Interviewer: The target is a bacterial four helix bundle protein: MEYQDIDERTFKFSVRVIKMVLCLPNNVASWKIGGQVISSSTSINSNIVHARAGISKKDFVNHMRIALKEGKETKRWLEMIVAANLMNFKRLELLIKESNEIICILVTIIKKSIKSKY

The starting nanobody, numbered sequentially along its chain, is: QVQLVESGGGLVQPGGSLRLSCAASGFTFSGSAMGWFRQDPGKEREFVAALGSSGRRAAYADSVKGRFTISRDNAKNTLYLQMNNPKPEDTAVYYCARASVNVPGPVRELYDYWGQGTQVTVSS

Folding the sequences together gives this model.
């Protein structure tokens, strides 16, 4: 099965989140939640970059755990945007789906990184 | 069935250069992250370098940064390791490996298929 590089995928995801936030209504709720979701989504990719730059297994896994936390937080903010009627579900459906897929990939990476072969 | 075949190993003088190749078959090479590891007798395999499927995201062990360059040619299903300015401590068997997830990284457990290795000896 062919998969896009998670570094490239999370970078593109962050850009899609930024572009979505630019489309939110002009109000204080959109400004505050938008800032939060940009911060968490860009942190996913940033931590993958740091994990790649690290050379130890422990350092790699620690950064992947942080990326996972940020992925779960990003999904929560996207769901709150829908629940607060700042953007409808139809417009965010694919972003939310992508956040779930990124979360699953990060869980898989962490599990494989700590799993004993014996 | 997945096959990884390393070549290009041999004897090299310190300060010289050597280029390793890894011919890949039995899977979609362009969709996989790949890596190079090396092993001294009696030791665990040590991470050298890894490269994402597009060839744009690389990771290197600190001991080889600035001296080794990992690259790939997806049209030829081939992974490369350019070894510049090799040192006696770079002497090892070098293994090509395929990652089971598309992330270039130093964690040996992420790699599910391995070649048979090619010997590199840096003269002292």
């Amino acid at each position: 099965m062919e998969y896009q590089d998670i570094d490239e995928r999370t970078f593109k995801f962050s850009v899609r989140v930024i572009k979505m936030v630019l489309c939110l209504p002009n109000n204080v709720a959109s400004w505050k939640i938008g800032g939060q979701v940009i911060s968490s989504s860009t942190s996913i990719n940033s931590n993958i970059v740091h994990a790649r730059a690290g050379i130890s297994k422990k350092d790699f896994v620690n950064h992947m755990r942080i990326a996972l936390k940020e992925g779960k937080e990003t999904k929560r903010w996207l769901e709150m945007i829908v629940a607060a009627n700042l953007m409808n579900f139809k417009r965010l459906e694919l972003l939310i789906k992508e956040s779930n897929e990124i979360i699953c990939i990060l869980v898989t990476i962490i599990k494989k990184s700590i799993k004993s072969k014996y | 069935q997945v096959q990884l075949v390393e070549s290009g190993g041999g004897l090299v003088q310190p300060g010289g250069s050597l280029r390793l190749s890894c011919a890949a078959s039995g899977f979609t090479f362009s969709g996989s992250a790949m890596g190079w590891f090396r092993q001294d007798p009696g030791k665990e395999r040590e991470f050298v370098a890894a490269l994402g499927s597009s060839g744009r995201r690389a990771a290197y062990a600190d001991s080889v940064k600035g001296r080794f360059t990992i690259s790939r040619d997806n049209a030829k299903n081939t992974l490369y390791l350019q070894m510049n300015n090799p040192k006696p401590e770079d002497t090892a068997v070098y293994y090509c490996a395929r990652a089971s997830v598309n992330v270039p990284g130093p964690v040996r457990e992420l790699y599910d298929y391995w070649g048979q290795g090619t010997q590199v000896t840096v003269s002292s």

Designer: All structures and binding changes here come from computational assessment of predicted interfaces, and none is measured.

Interviewer: What happens to binding when the nanobody carries T28Y?

Designer: It is predicted to fall sharply. T28, in CDR1, has no consistent contact with the target, yet with the much larger tyrosine the nanobody cannot be placed reliably. The contacts don't explain the loss.

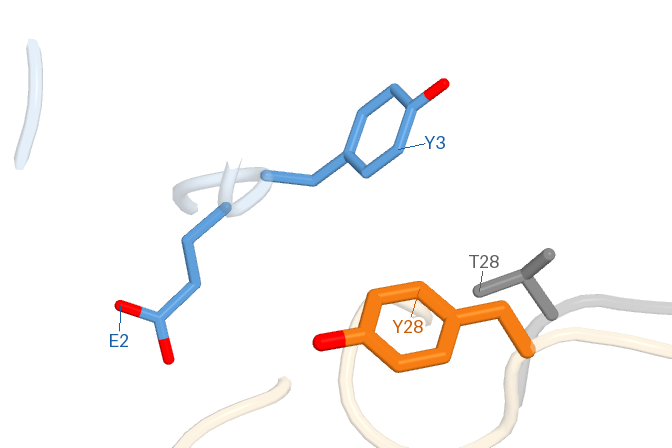
T28Y near target E2 and Y3, with the old side chain gray, the new one orange and target residues blue. Each close-up shows one of several predicted models, with close polar atoms joined by dashes; the text goes by what most predictions agree on, which may be fewer bonds.

Interviewer: Should I expect N102E, V107T and E109K together, all in CDR3, to leave binding intact?

Designer: Expect a large change for the worse, with no dependable bound arrangement. N102 hydrogen-bonds to the backbone of target Y3 and I6, V107 rests against target K57, F60 and S113, and E109 forms a salt bridge with that same lysine. Reversing the charge could turn attraction into repulsion, but this step isolates no single mutation.

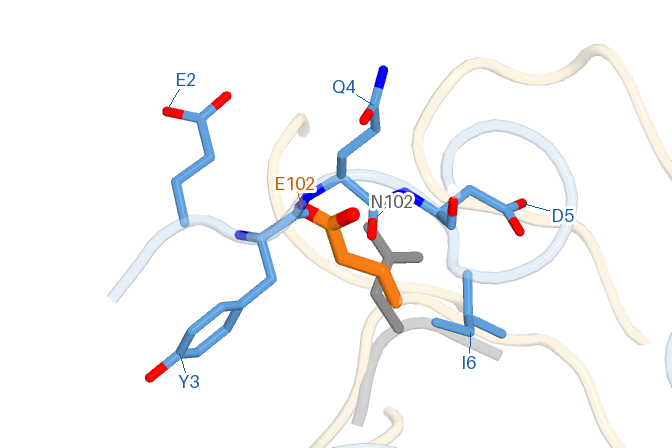
N102E laid onto the earlier design's pose, beside target E2 through I6.

Interviewer: Characterise the effect of S100H in CDR3.

Designer: Unfavourable: predicted binding suffers. Serine hydrogen-bonds to target K112, while histidine lies against that residue and bonds to its backbone. The nanobody shifts, gaining contacts with target D5 and F60 but losing CDR2 contacts with target R52. Making room for the ring may cost more than it returns.

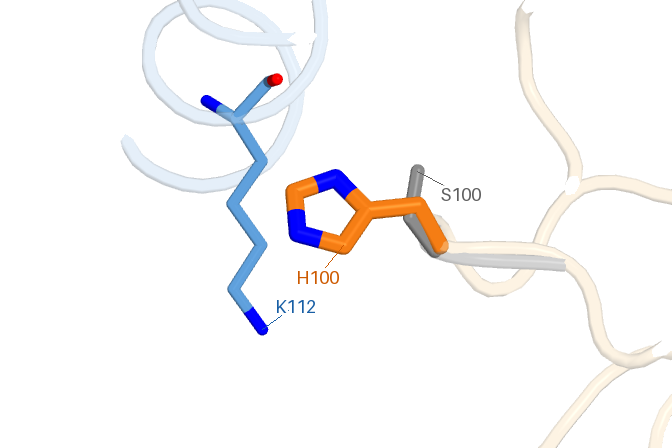
S100H beside target K112, with the old binder laid onto the new pose.

Interviewer: What does G105S do to binding?

Designer: It likely stays put in the model. This CDR3 glycine grazes target F60, and serine adds only faint contact with target R52 and G54. The nanobody moves, trading CDR2 contacts with target E8 and R52 for others with D5 and E2, apparently an even exchange. Glycine stays.

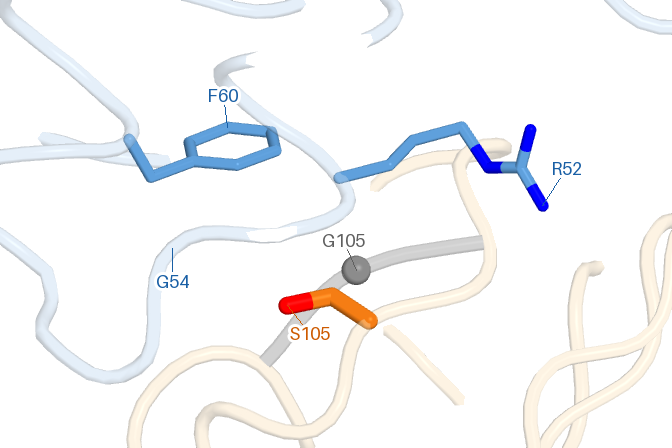
G105S with target R52, G54 and F60.

Interviewer: Would S53K, A59I and V101E together change binding?

Designer: Yes, the prediction is far worse, and the complex becomes uncertain. In CDR2, S53 skims target Y3 and D5, and A59 leans on target R52. In CDR3, V101 sits against target I109 and K112. A carboxylate beside that isoleucine could be costly, though either other mutation may contribute.

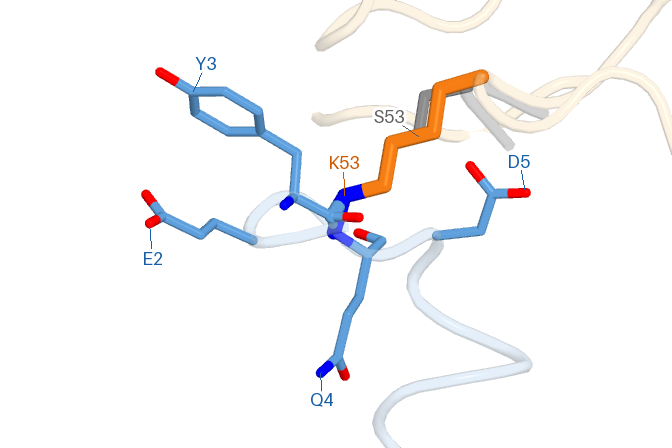
S53K with target E2, Y3, Q4 and D5.

Interviewer: How would you describe S54K, A58D and V103S combined?

Designer: Unfavourable: modelled binding weakens. In CDR2, position 54 swaps a hydrogen bond to target E8 for a salt bridge with target E2, and position 58 keeps its backbone bond to target R52. In CDR3, V103 nestles among target I6, F60 and I109, which the small, polar serine hardly reaches. Lost hydrophobic packing is a plausible cause, though it isn't isolated.

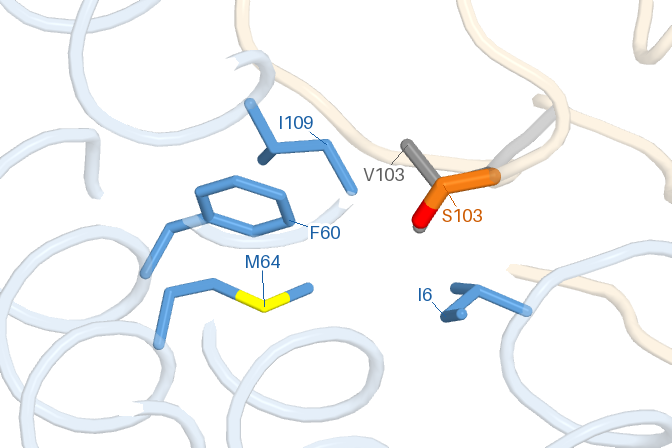
V103S among target I6, F60, M64 and I109.

Interviewer: What happens with L110F, in CDR3?

Designer: Predicted binding goes down. Leucine contacts target F60 and K112, whereas phenylalanine meets K57, F60, S113 and S116. The nanobody repositions, gaining contacts with target D5 but giving up packing against target R52 and I55. As with S100H, extra bulk seems to disturb distant contacts.

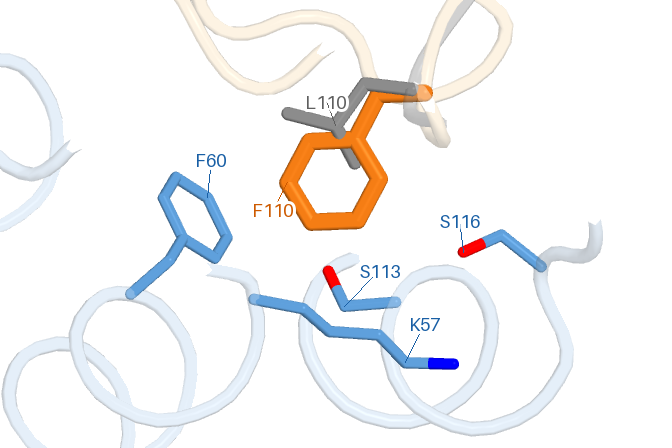
L110F with target K57, F60, S113 and S116, the old binder laid onto the new pose.

Interviewer: Should I expect N102S to preserve binding or change it?

Designer: Expect it to stay about the same. Serine loses asparagine's hydrogen bond to target Y3 and its packing against Q4 and D5, but keeps the backbone pairing with target I6. Binder S53 gains hydrogen bonds to target D5, and binder L110 reaches target S113, which may compensate. The mutation isn't kept.

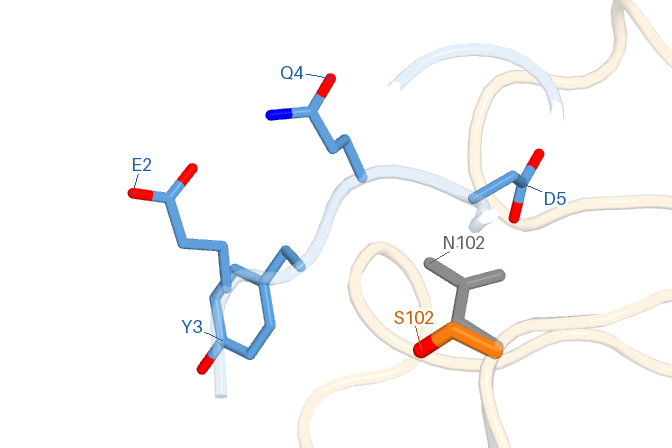
N102S beside target E2, Y3, Q4 and D5.

Interviewer: Characterise A58W, in CDR2.

Designer: Neutral: computed binding is essentially unaltered. Both residues hydrogen-bond to target R52 through their backbone, which probably explains why so large a side chain matters so little. Neighbouring binder R57 picks up contact with target D5, but alanine stays.

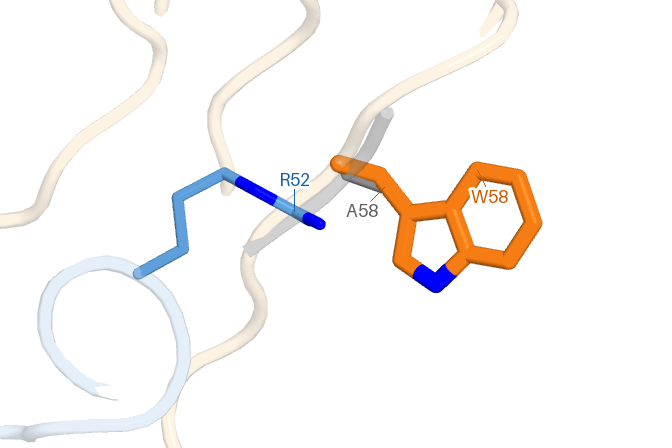
A58W beside target R52.

Interviewer: Where does G31N take binding?

Designer: It is predicted to hold level. This CDR1 glycine only brushes target E2 and Y3. Asparagine settles against Y3, while binder P106 loses contact with target I55. The starting design remains the current lead.

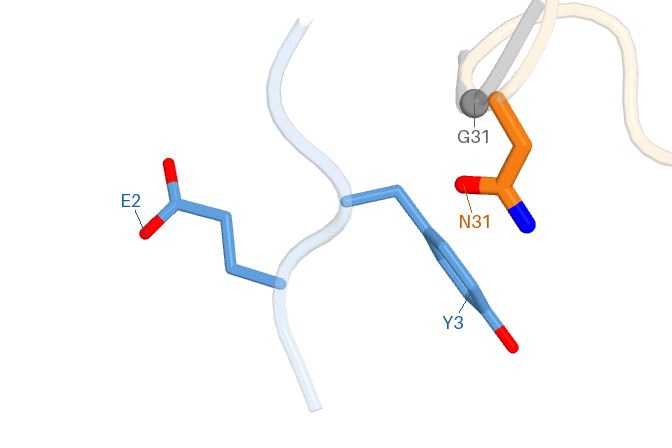
G31N with target E2 and Y3.

Interviewer: Does L110Q leave binding intact or alter it?

Designer: It alters predicted binding greatly for the worse, leaving no trustworthy placement. Polar glutamine is probably a poor substitute for leucine against the ring of target F60 and the hydrocarbon stretch of K112. Alongside L110F, this suggests that both shape and hydrophobicity matter here.

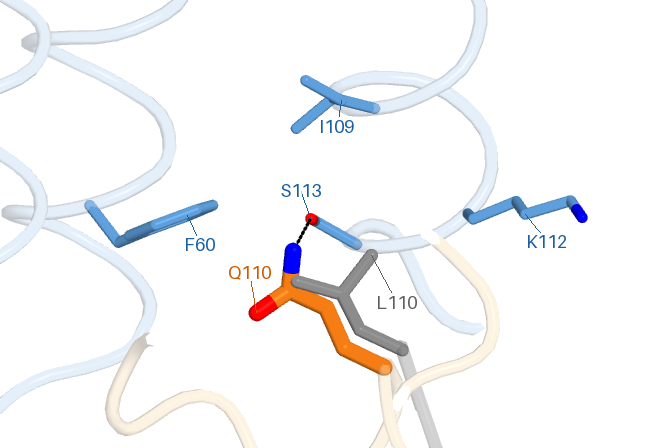
L110Q with target F60, I109, K112 and S113.

Interviewer: What is the effect of N102I?

Designer: Strongly unfavourable in the prediction. Asparagine runs along target Y3 to I6, but with isoleucine no convincing complex emerges. A hydrophobic side chain that branches beside the backbone may fit this largely polar stretch badly.

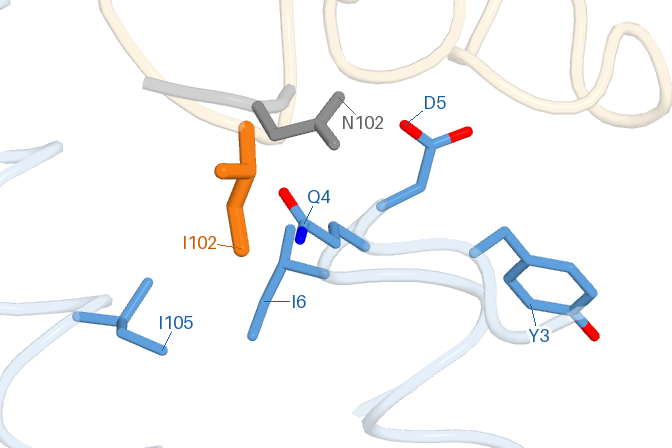
N102I with target Y3 through I6, and I105.

Interviewer: And what happens with N102V?

Designer: Modelled binding drops, though less steeply. Valine keeps the backbone pairing with target I6 and presses against Y3 and I6. Elsewhere, contacts form with target D5 and M64, and binder P106 leaves target I55. Since serine is tolerated, position 102 seems to prefer a compact polar residue to a branched hydrophobic one.

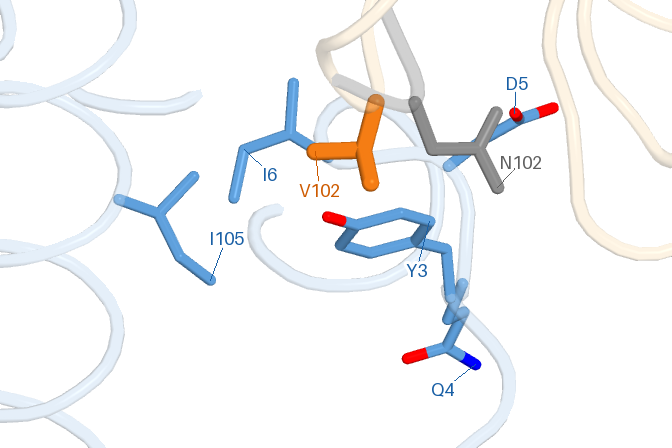
N102V with target Y3 through I6, and I105.

Interviewer: Should I expect S53L, in CDR2, to change binding?

Designer: Yes, expect a change for the better. Where serine scarcely reaches target Y3 and D5, leucine lies along Y3, Q4 and D5, and its backbone hydrogen-bonds to D5. Binder S54 also bonds to that aspartate, while binder N102 stops packing against it. Leucine probably fills spare space and steadies the neighbouring hydrogen bonds. This becomes the current lead.

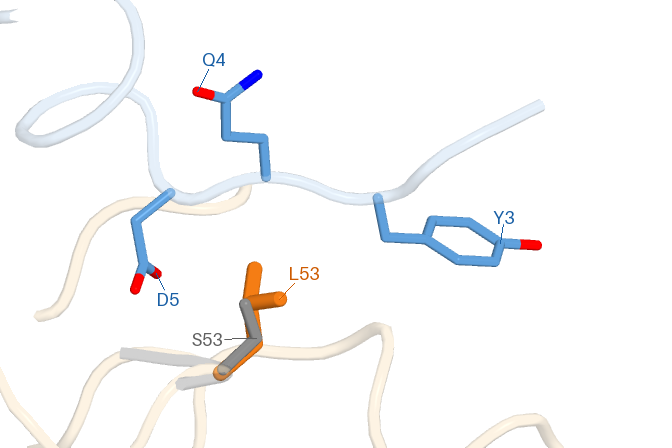
S53L with target Y3, Q4 and D5.

Interviewer: Characterise P104A on that background.

Designer: Favourable: predicted binding improves. Proline and alanine both rest against target R52, and binder R57 loses its salt bridge with target D7, so the contacts don't account for the gain. Removing proline's ring might let CDR3 relax. The current lead now carries S53L and P104A.

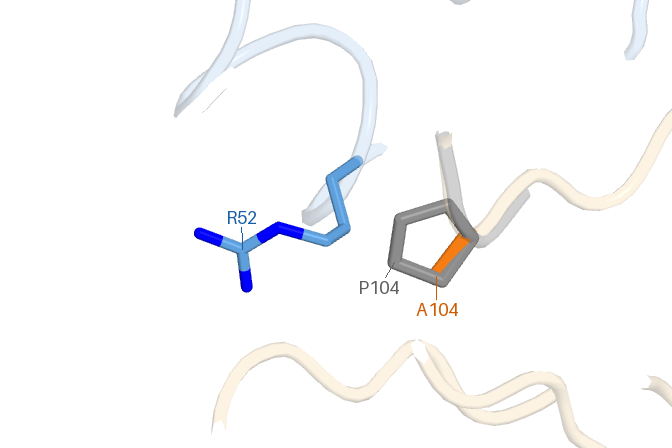
P104A beside target R52.

Interviewer: What happens when R56W, R57K and V107T are added?

Designer: Computed binding falls a long way. In CDR2, R56 has a salt bridge with target E8, whereas tryptophan finds no lasting partner. Lysine at 57, like arginine, holds a positive charge near target R52. In CDR3, threonine at 107 gains a hydrogen bond to target S113 but loses valine's contact with F60. Either lost contact could matter, as could binder R108 now approaching the like charge of target K115.

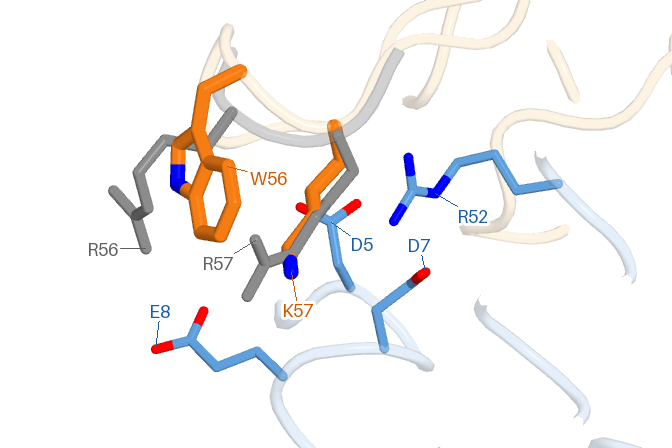
R57K and R56W with target D5, D7, E8 and R52.

Interviewer: Would G52L, in CDR2, leave binding as it is?

Designer: No, it is predicted to be much worse. Glycine makes only glancing contact with target D5. Leucine packs against D5 and D7, but binder R56 loses its salt bridge with target E8, R57 its contact with target D7, and A58 its backbone bond to target R52. The loop apparently has little room for this side chain, and the current lead stands.

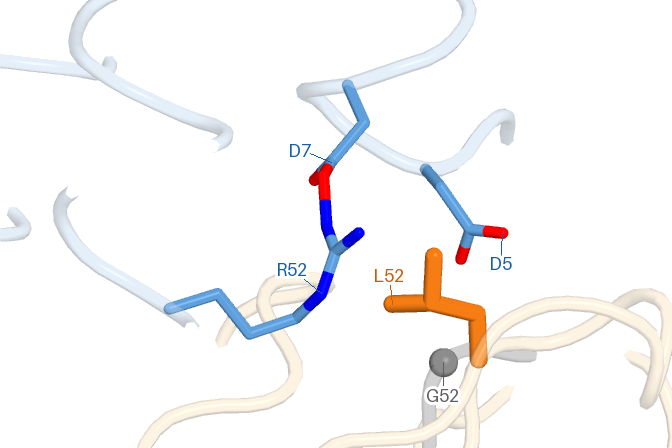
G52L with target D5, D7 and R52.

Interviewer: How would you characterise R57S, V107P and E109G together?

Designer: Favourable: modelled binding improves, and all three are kept. Serine at 57 hydrogen-bonds to target D7 and still touches target R52, without arginine's like charge. Proline at 107 preserves valine's contacts with target K57, F60 and S113. Glycine at 109 gives up the salt bridge with target K57 and packing against K117, and binder L110 leaves target K112. Reduced repulsion or a better loop shape may outweigh those losses, but no mutation can be credited alone.

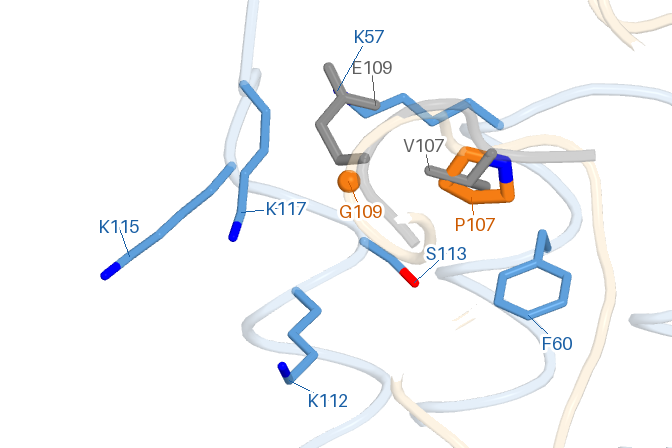
V107P and E109G with target K57, F60, K112, S113, K115 and K117.

Interviewer: Which design is best overall?

Designer: The one carrying S53L, R57S, P104A, V107P and E109G, which has a confidently modelled interface and is predicted to bind far better than the start: QVQLVESGGGLVQPGGSLRLSCAASGFTFSGSAMGWFRQDPGKEREFVAALGLSGRSAAYADSVKGRFTISRDNAKNTLYLQMNNPKPEDTAVYYCARASVNVAGPPRGLYDYWGQGTQVTVSS

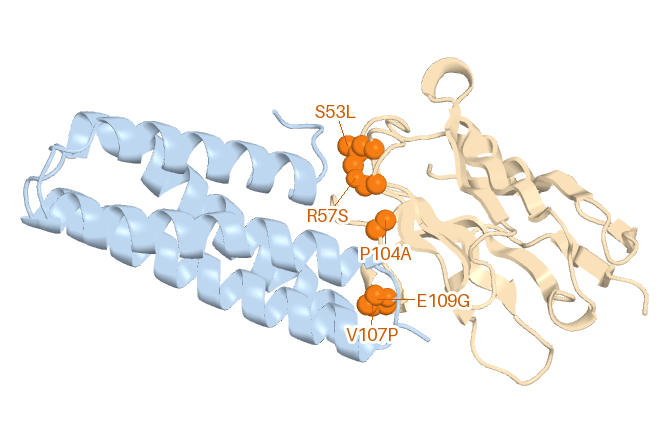
The final complex, with the target pale blue, the binder pale orange and side chains that differ from the start as orange spheres.

Interviewer: What does this target want from a binder?

Designer: The predictions favour moderately sized nonpolar CDR3 side chains over target I6, F60 and I109, supplied by binder V101, V103, P106, P107 and L110. Beside them, binder S100 hydrogen-bonds to target K112, and position 102 suits asparagine or serine, with its backbone paired to target I6.

In CDR2, they favour glycine at 52, leucine at 53 against target Y3 to D5, and serines at 54 and 57 bonding to the acidic target residues D5, D7 and E8, though the evidence for those serines comes from combined mutations. Binder A58 holds target R52 through its backbone, so its side chain appears freer to vary, while A59 adds packing.

They disfavour added bulk at binder 28, 52 and 100, valine or isoleucine at 102, and phenylalanine or glutamine at 110. Polar replacements at 101, 103 and 107 also look risky, though they appear only in combinations. A larger side chain can gain local contacts while displacing others, so judge each mutation across the whole predicted interface.